# Side-chain changes in a minibinder against a polyketide cyclase

The target, a polyketide cyclase from Pseudomonadota: MFIWNYSEEVITDATPEQIWAMWQDVSSWPCWDKELQWVRLNGNFTKGSTGRMKSVGGPEVDFTLSHVEPLRSFSDVAKLPLTTLVFDHEYITPPDENVPARIRHAVTMTGWLAPVFGYLIGSKIKNHLRDAMKELSRRALIDDKTIR

The starting minibinder, 72 residues long: DEFPSENLSPEQLDEIVDFLEQFGDDFPDLDLAIERLKELRDAGEISEAQFRVLKEILERLGRRREAEEAEQ

The predicted pose of the binder on its target:
């Protein structure tokens, strides 16, 4: 069984509430993640809810929210051939108010084809994940000022 | 225990390759990927049967890419 993983952290001026609003608005993910064409969630943003997403230039994939901790973290899991794909998302609040908060997104592929998927899509993830997270953080600040 | 210990059917292999093809035109060097699978087998991290299945998947993917290029 093989593991491929990659993660990024970015500094954010957005609050946990502002970031959470962006994460839970699943259909809006393509606005900050340009590797996504569309995303759809069935029902509420809670553990066990299922959804479907389509990457730009890639397949449609079903996923499940495997962990949801409001204002702090969530995870979604997709099944690929002989490989499980996990996306982890976390808001990191440091204990010192003078240290800025961070967000962390992590991608883990586990399974017999994980090296193949890492080879096929790993460069896209490594090249785009940080920029998507920066845009998420930027939009979280801007959209909160315009949303009631 | 979760990897198929028996050969995948031709239909199952085609379904896997059809899925992999959906990741667009940017395929890395498949020969290098196959060489890394050989290293895993030689290190005992995968069985000979597992190596054959994984290699066949990559080779089918490669042949489909070559056929698409030739149709141009």
């Amino acid at each position: 069984m093989f593991i491929w993983n990659y993660s990024e952290e970015v500094i954010t001026d957005a609050t946990p509430e502002q970031i959470w609003a962006m994460w839970q608005d699943v259909s809006s993910w393509p606005c900050w993640d340009k590797e996504l064409q569309w995303v759809r969630l069935n029902g509420n943003f809670t553990k066990g809810s299922t959804g479907r997403m389509k990457s730009v230039g890639g397949p449609e994939v079903d996923f499940t929210l495997s962990h949801v901790e409001p204002l702090r973290s969530f995870s979604d899991v997709a099944k690929l051939p002989l490989t499980t794909l996990v996306f982890d998302h976390e808001y990191i609040t440091p204990p010192d108010e003078n240290v800025p908060a961070r967000i962390r997104h992590a991608v883990t592929m586990t399974g017999w084809l994980a090296p193949v998927f890492g080879y096929l899509i790993g460069s896209k993830i490594k090249n785009h994940l940080r920029d998507a997270m920066k845009e998420l953080s930027r939009r979280a600040l801007i959209d909160d000022k315009t949303i009631r | 225990d979760e990897f198929p210990s028996e050969n995948l059917s031709p239909e199952q292999l085609d379904e896997i390759v059809d899925f992999l093809e959906q990741f667009g035109d940017d395929f890395p060097d498949l020969d290098l990927a196959i060489e890394r699978l050989k290293e895993l087998r030689d290190a005992g991290e995968i069985s000979e049967a597992q190596f054959r299945v994984l290699k066949e998947i990559l080779e089918r993917l490669g042949r489909r890419r070559e056929a698409e290029e030739a149709e141009q």

The target site considered here was largely hydrophobic. It took in a helical stretch from Leu113 to Lys124, strand residues including Pro59, Val61 and Leu80, and loop residues including Phe2, Pro81, Leu82 and Trp112.

Every structure and outcome below was computed, and nothing was measured. Each variant was built on the best design so far, the incumbent, and compared with it. The first incumbent, the starting design, could not be placed reliably on the target.

## 1. Q22A and D26E

Carrying Q22A and D26E, the binder was predicted to attach about as firmly as before. Ala22, in its first helix, lay against the target's Pro59, while Glu26, in a loop, grazed the target's Leu120 and Lys124. These contacts brought no clear advantage, and neither change was kept.

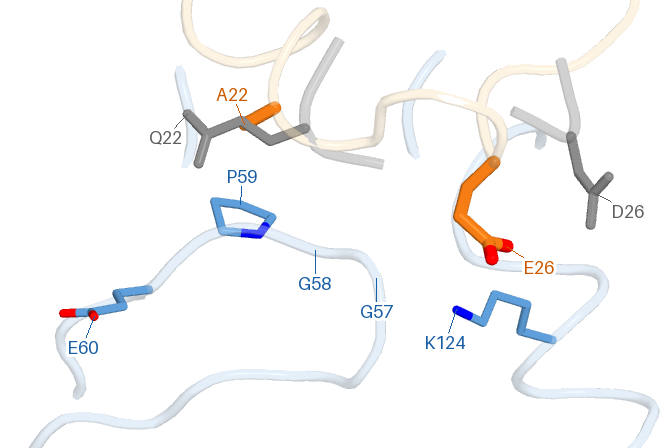
Q22A and D26E near target residues Gly57 to Glu60 and Lys124, with old side chains gray, new ones orange and target residues blue. Throughout, dashed lines are the polar contacts of just the one model drawn; the description keeps to bonds found in a majority of the models.

## 2. F3Y

F3Y was a large gain for predicted binding. The binder now had a defined pose, with Tyr3, in its opening loop, against the target's Trp112. Tyrosine keeps the aromatic ring and adds a hydroxyl, which may suit a partly exposed position, although the contacts did not explain so large an effect. This variant became the incumbent.

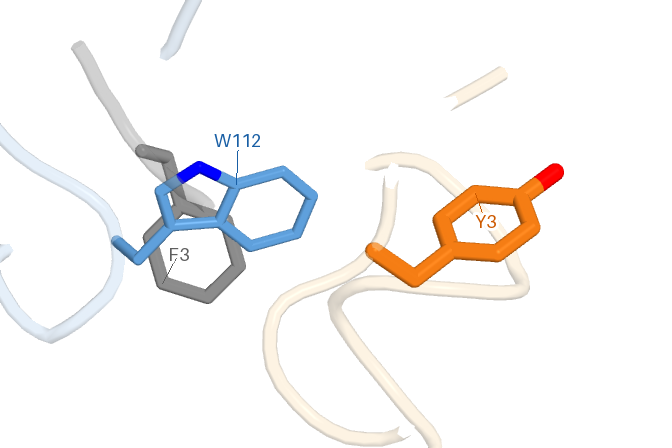
F3Y beside the target's Trp112, with the old binder laid onto the new pose.

## 3. A49Y and L54R

The A49Y and L54R mutant looked like a long step backward in the prediction. In the incumbent's third helix, Ala49 had skimmed the target's Trp112, and Leu54 had nestled against its Leu113, Pro115 and Val116. The variant had no dependable pose. A charge in that hydrophobic patch could have been responsible, as could the added bulk at 49.

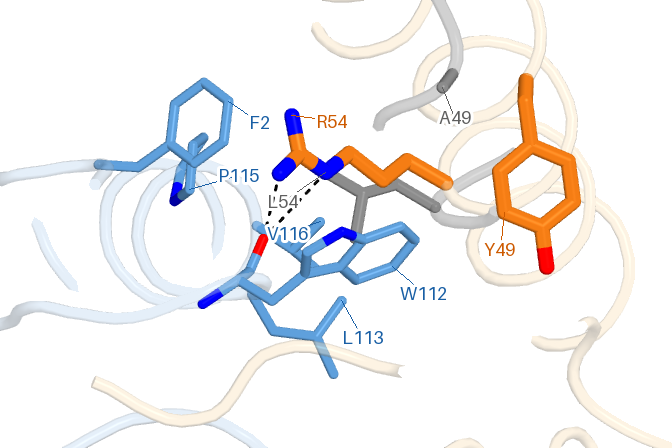
L54R and A49Y with the target's Phe2, Trp112, Leu113, Pro115 and Val116.

## 4. A33L

In a word, the predicted verdict on A33L was better, and by a wide margin. Both residues, in the binder's second helix, met the target's Tyr119, but leucine presumably offered the ring more nonpolar surface. The binder's Ile16 also traded the target's Leu113 for Pro81 and Leu82, so a small resettling may have contributed. A33L joined F3Y in the incumbent.

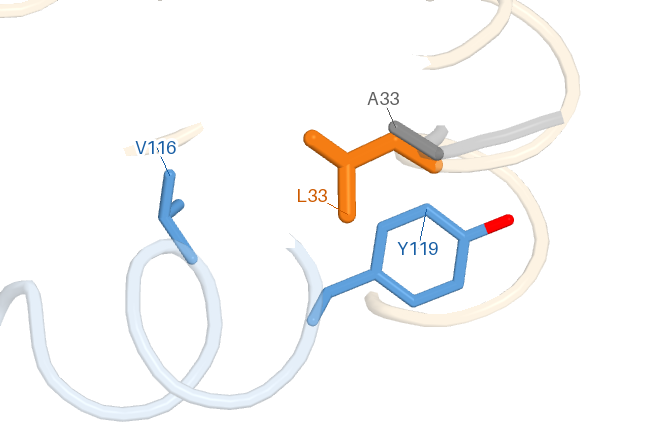
A33L with the target's Val116 and Tyr119.

## 5. F19Y and P28I

With F19Y and P28I, the binder was expected to attach less firmly. Phe19, in the first helix, had touched the target's Pro59, Leu80, Pro81 and Phe117; tyrosine lost Leu80. In the following loop, Ile28 kept proline's contact with the target's Leu120 but lost Tyr119. A hydroxyl in oily surroundings or a loosened loop could each explain the decline.

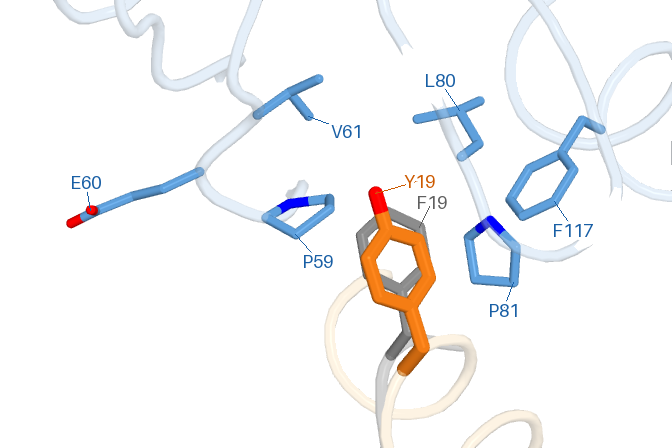
F19Y among the target's Pro59, Val61, Leu80, Pro81 and Phe117.

## 6. I57Q

I57Q was a heavy loss for modelled binding. Ile57, in the third helix, had rested on the target's Leu113, whereas glutamine lay against Trp112. The binder's Gln50 lost its hydrogen bond to the Trp112 backbone, and its Leu40 left the target's Phe2. A polar amide was probably a poor substitute for isoleucine's close hydrophobic fit.

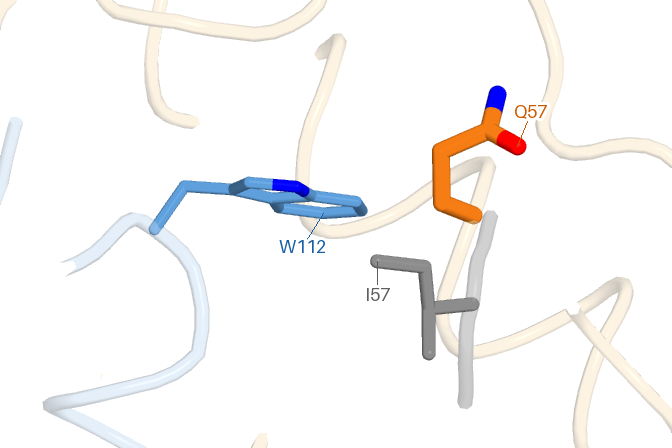
I57Q beside the target's Trp112, with the old binder laid onto the new pose.

## 7. F19D

The F19D mutant looked like a major setback for predicted binding. Of phenylalanine's target partners, aspartate retained only Pro81, and the binder's nearby Phe23 came away from the target's Leu120 and Ile121. A short, charged side chain likely left the space unfilled while paying to shed its water.

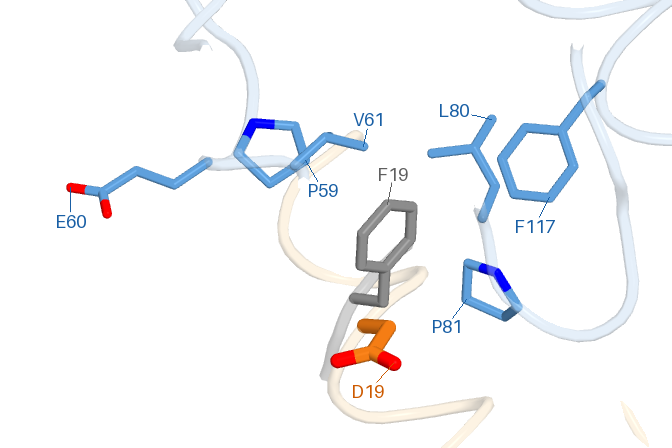
F19D among the target's Pro59, Val61, Leu80, Pro81 and Phe117.

## 8. L32I and E45Q

Summed up in a word, L32I with E45Q was predicted to be worse. Position 32, in the second helix, only brushed the target's Tyr119 with either residue. Glu45, in a binder loop, had made a backbone-to-backbone hydrogen bond with the target's Phe2, which Gln45 merely grazed. That bond needs no particular side chain, so either change may have disturbed it indirectly.

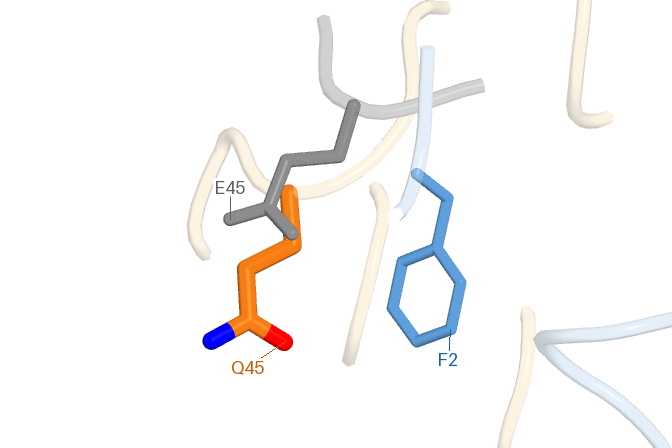
E45Q beside the target's Phe2.

## 9. Q22S and L33W

Carrying Q22S and L33W, the binder was predicted to hold much less firmly. Serine only skimmed the target's Pro59, where Gln22 had packed, and Gly57. Trp33 lay on the target's Pro115 and Val116, leaving leucine's partner Tyr119. The indole may have been too large for leucine's place, but its effect could not be separated from serine's.

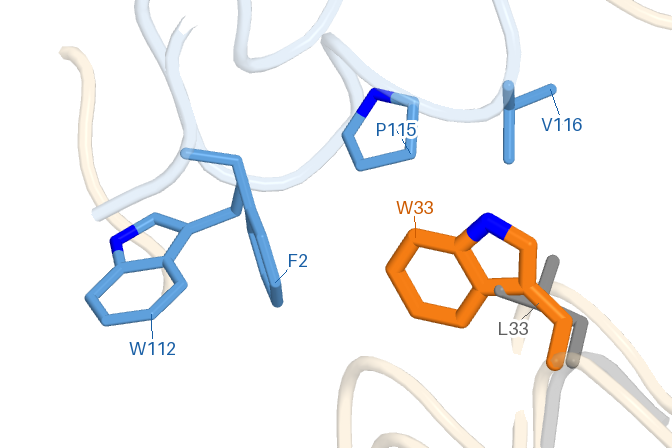
L33W with the target's Phe2, Trp112, Pro115 and Val116, the old binder laid onto the new pose.

## 10. F19L and Q22S

F19L with Q22S was a large loss for computed binding. Leu19 kept the target's Pro59, Pro81 and Phe117 but missed Leu80, and Ser22 again made only glancing contacts. The pose shifted, and the binder's Leu20 left the target's Phe117. All three replacements for Phe19 had lost Leu80, suggesting a close fit for phenylalanine, though only aspartate was tested alone.

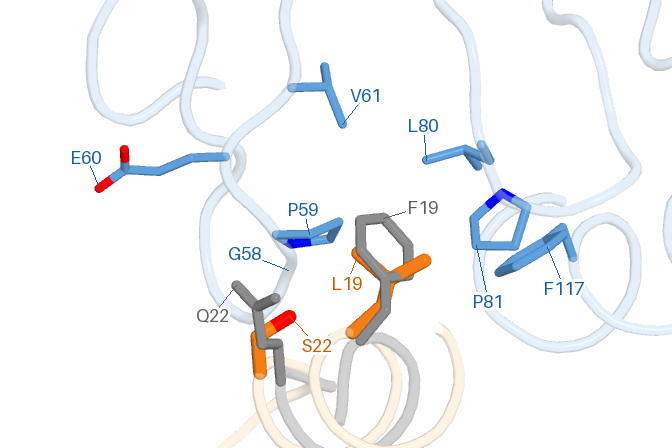
F19L and Q22S with the target's Gly58 to Val61, Leu80, Pro81 and Phe117.

## 11. P4D and G24E

The P4D and G24E mutant looked like an improvement in the prediction. Pro4 had lain on the target's Leu82 and Trp112, yet Asp4 had no lasting contact, and neither residue at loop position 24 had any. Instead, the binder's Glu6 reached the target's Trp112, and its Leu58 reached Val116. The benefit was probably indirect, perhaps from rearranged loops, and neither change could be credited alone. Both entered the incumbent.

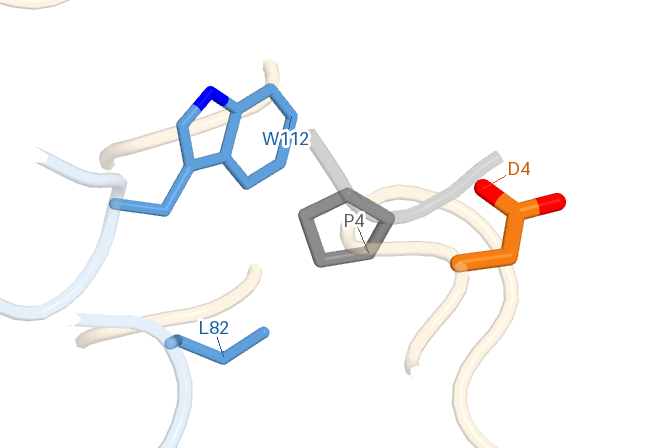
P4D with the target's Leu82 and Trp112.

## 12. I57Y and L58M

The word for I57Y with L58M was worse, with a large predicted drop. These third-helix positions kept their respective target partners, Leu113 and Val116. Some contacts appeared elsewhere, but the binder's Tyr3 and Ile16 both left the target's Leu82, and its Glu6 left Trp112. The new shapes may have nudged the binder out of its seat.

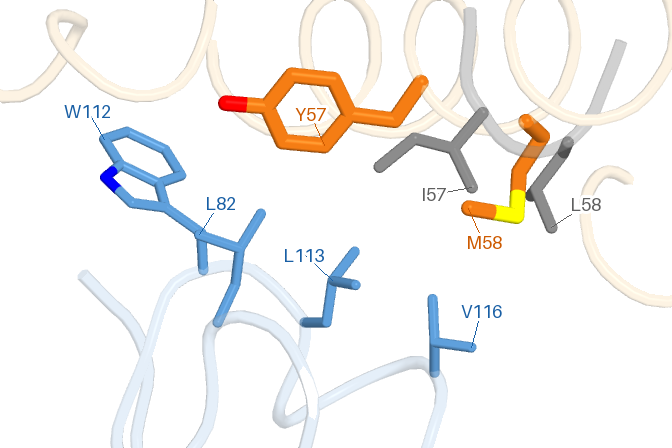
I57Y and L58M with the target's Leu82, Trp112, Leu113 and Val116.

## 13. L61F

With L61F, the binder was expected to attach with roughly equal firmness. Neither leucine nor phenylalanine at this third-helix position touched the target consistently, so the ring apparently had nothing to work on. The incumbent stayed.

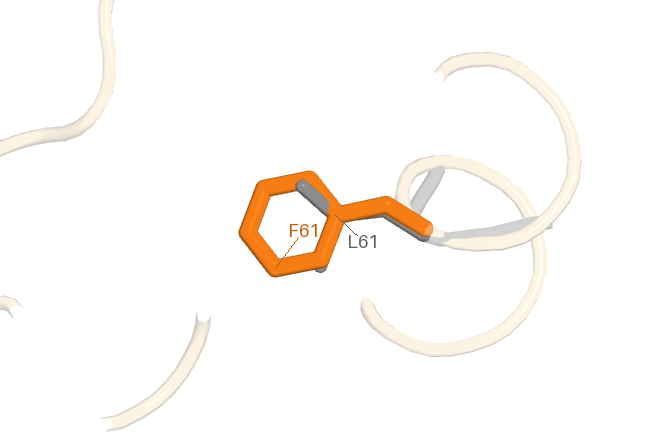
L61F, with no target residue close enough to be drawn.

## 14. Y3W

Y3W was a severe loss for predicted binding. The binder's Tyr3 by now rested on the target's Leu82, and tryptophan did too. Despite a new hydrogen bond from the binder's Ser5 to the target's Trp112, the backbone bond between its Glu45 and the target's Phe2 disappeared. Since tyrosine had outdone both phenylalanine and tryptophan, its size and hydroxyl may have mattered together.

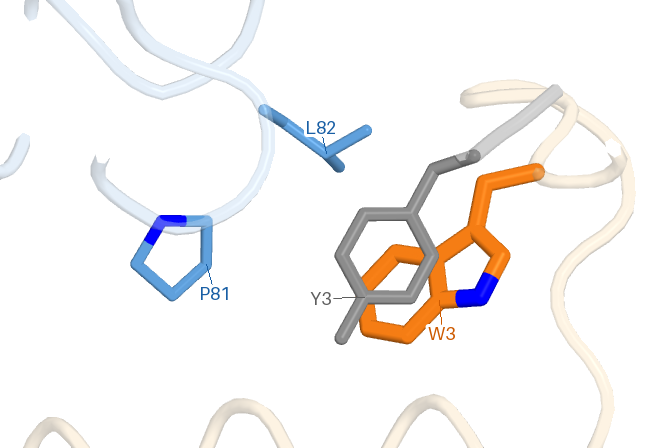
Y3W with the target's Pro81 and Leu82.

## 15. A49W

The A49W mutant looked like a step backward in the model. Tryptophan packed against the target's Trp112, which alanine had hardly reached. However, the binder's Glu6 lost that same partner, and its Ile16 lost the target's Leu82, although its Leu8 gained it. As possibly with tyrosine earlier, a large ring here seemed to crowd out existing packing.

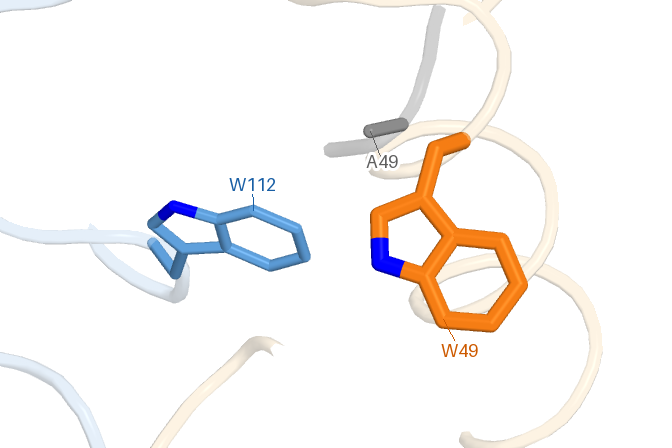
A49W beside the target's Trp112.

## 16. P10D

In a word, P10D was predicted to be neutral. Neither residue, at the start of the first helix, had a persistent target contact, which probably explained the tolerance for a charge. The binder's Tyr3 picked up the target's Pro81 without evident benefit, and the change was not kept.

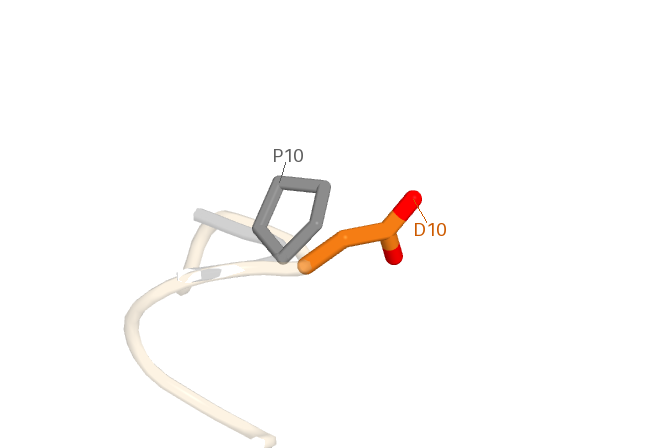
P10D, with no target residue near enough to be drawn.

## 17. I46V and L58Y

Carrying I46V and L58Y, the binder was predicted to attach far less firmly. Loop position 46 still met the target's Phe2, and position 58 still met Val116. But the binder's Leu33 and Leu40 lost the target's Tyr119 and Pro115, respectively, and its Glu45 lost the backbone bond to Phe2. A shorter anchor at 46 or a bulkier residue at 58 may have unseated the second helix.

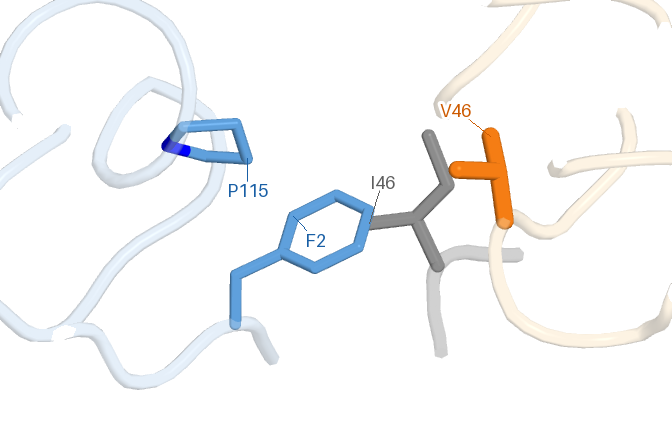
I46V with the target's Phe2 and Pro115.

## 18. I16F and Q50Y

I16F with Q50Y was a large loss for modelled binding. Ile16, in the first helix, had lain against the target's Pro81 and Leu82. Gln50, in the third, had packed on the target's Trp112 and hydrogen-bonded to its backbone. With both replaced, no reliable pose remained. Either ring might have been too bulky, and tyrosine was unlikely to reproduce glutamine's bonding geometry.

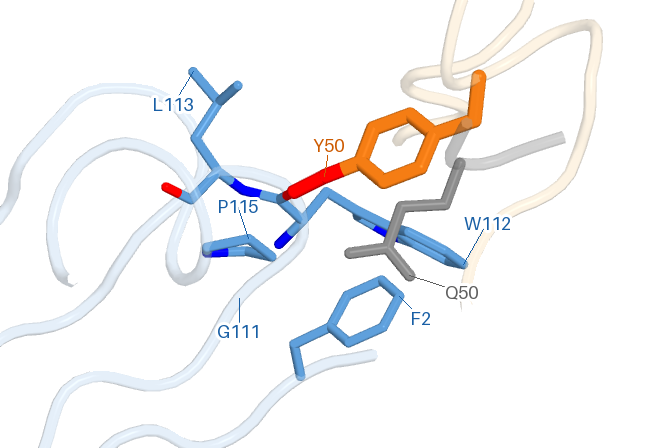
Q50Y with the target's Phe2, Gly111, Trp112, Leu113 and Pro115.

## What the target wanted

The best design overall was variant 11, carrying F3Y, P4D, G24E and A33L. It was predicted to bind far better than the start, with a confidently modelled interface.

Its sequence: DEYDSENLSPEQLDEIVDFLEQFEDDFPDLDLLIERLKELRDAGEISEAQFRVLKEILERLGRRREAEEAEQ

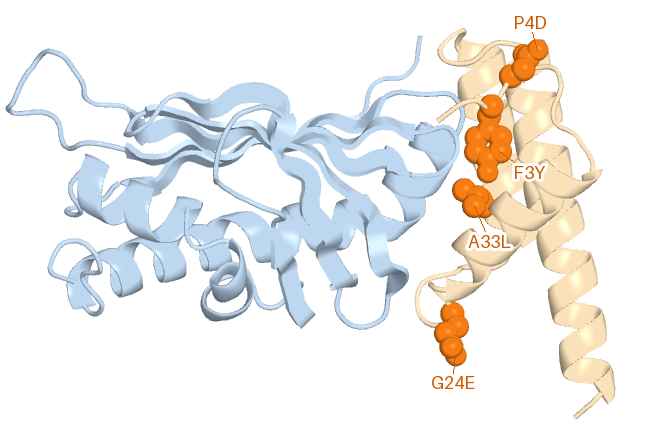
The final complex, with the target pale blue, the binder pale orange and side chains that differ from the start as orange spheres.

The predictions favored a broad, closely fitted hydrophobic face. The binder's Phe19 filled the space among the target's Pro59, Val61, Leu80, Pro81 and Phe117, with the binder's Phe23 alongside. Aliphatic side chains covered the target's helix: Leu33 on Tyr119, Leu54 on Leu113 and Pro115, Ile57 on Leu113, and Leu58 on Val116. The binder's Tyr3 and Ile16 shared the target's Leu82. Two hydrogen bonds, from the binder's Gln50 and the backbone of its Glu45, reached the target's backbone at Trp112 and Phe2.

Single changes gave the firmest evidence, favoring tyrosine at binder position 3, leucine at 33, phenylalanine at 19, isoleucine at 57 and a small residue at 49. Positions 10 and 61 tolerated the changes tried, and the acidic residues at 4 and 24 were supported only as a pair. The predictions argued against putting charged or polar groups into the hydrophobic patches, adding large rings where packing was already snug, and disturbing either hydrogen bond.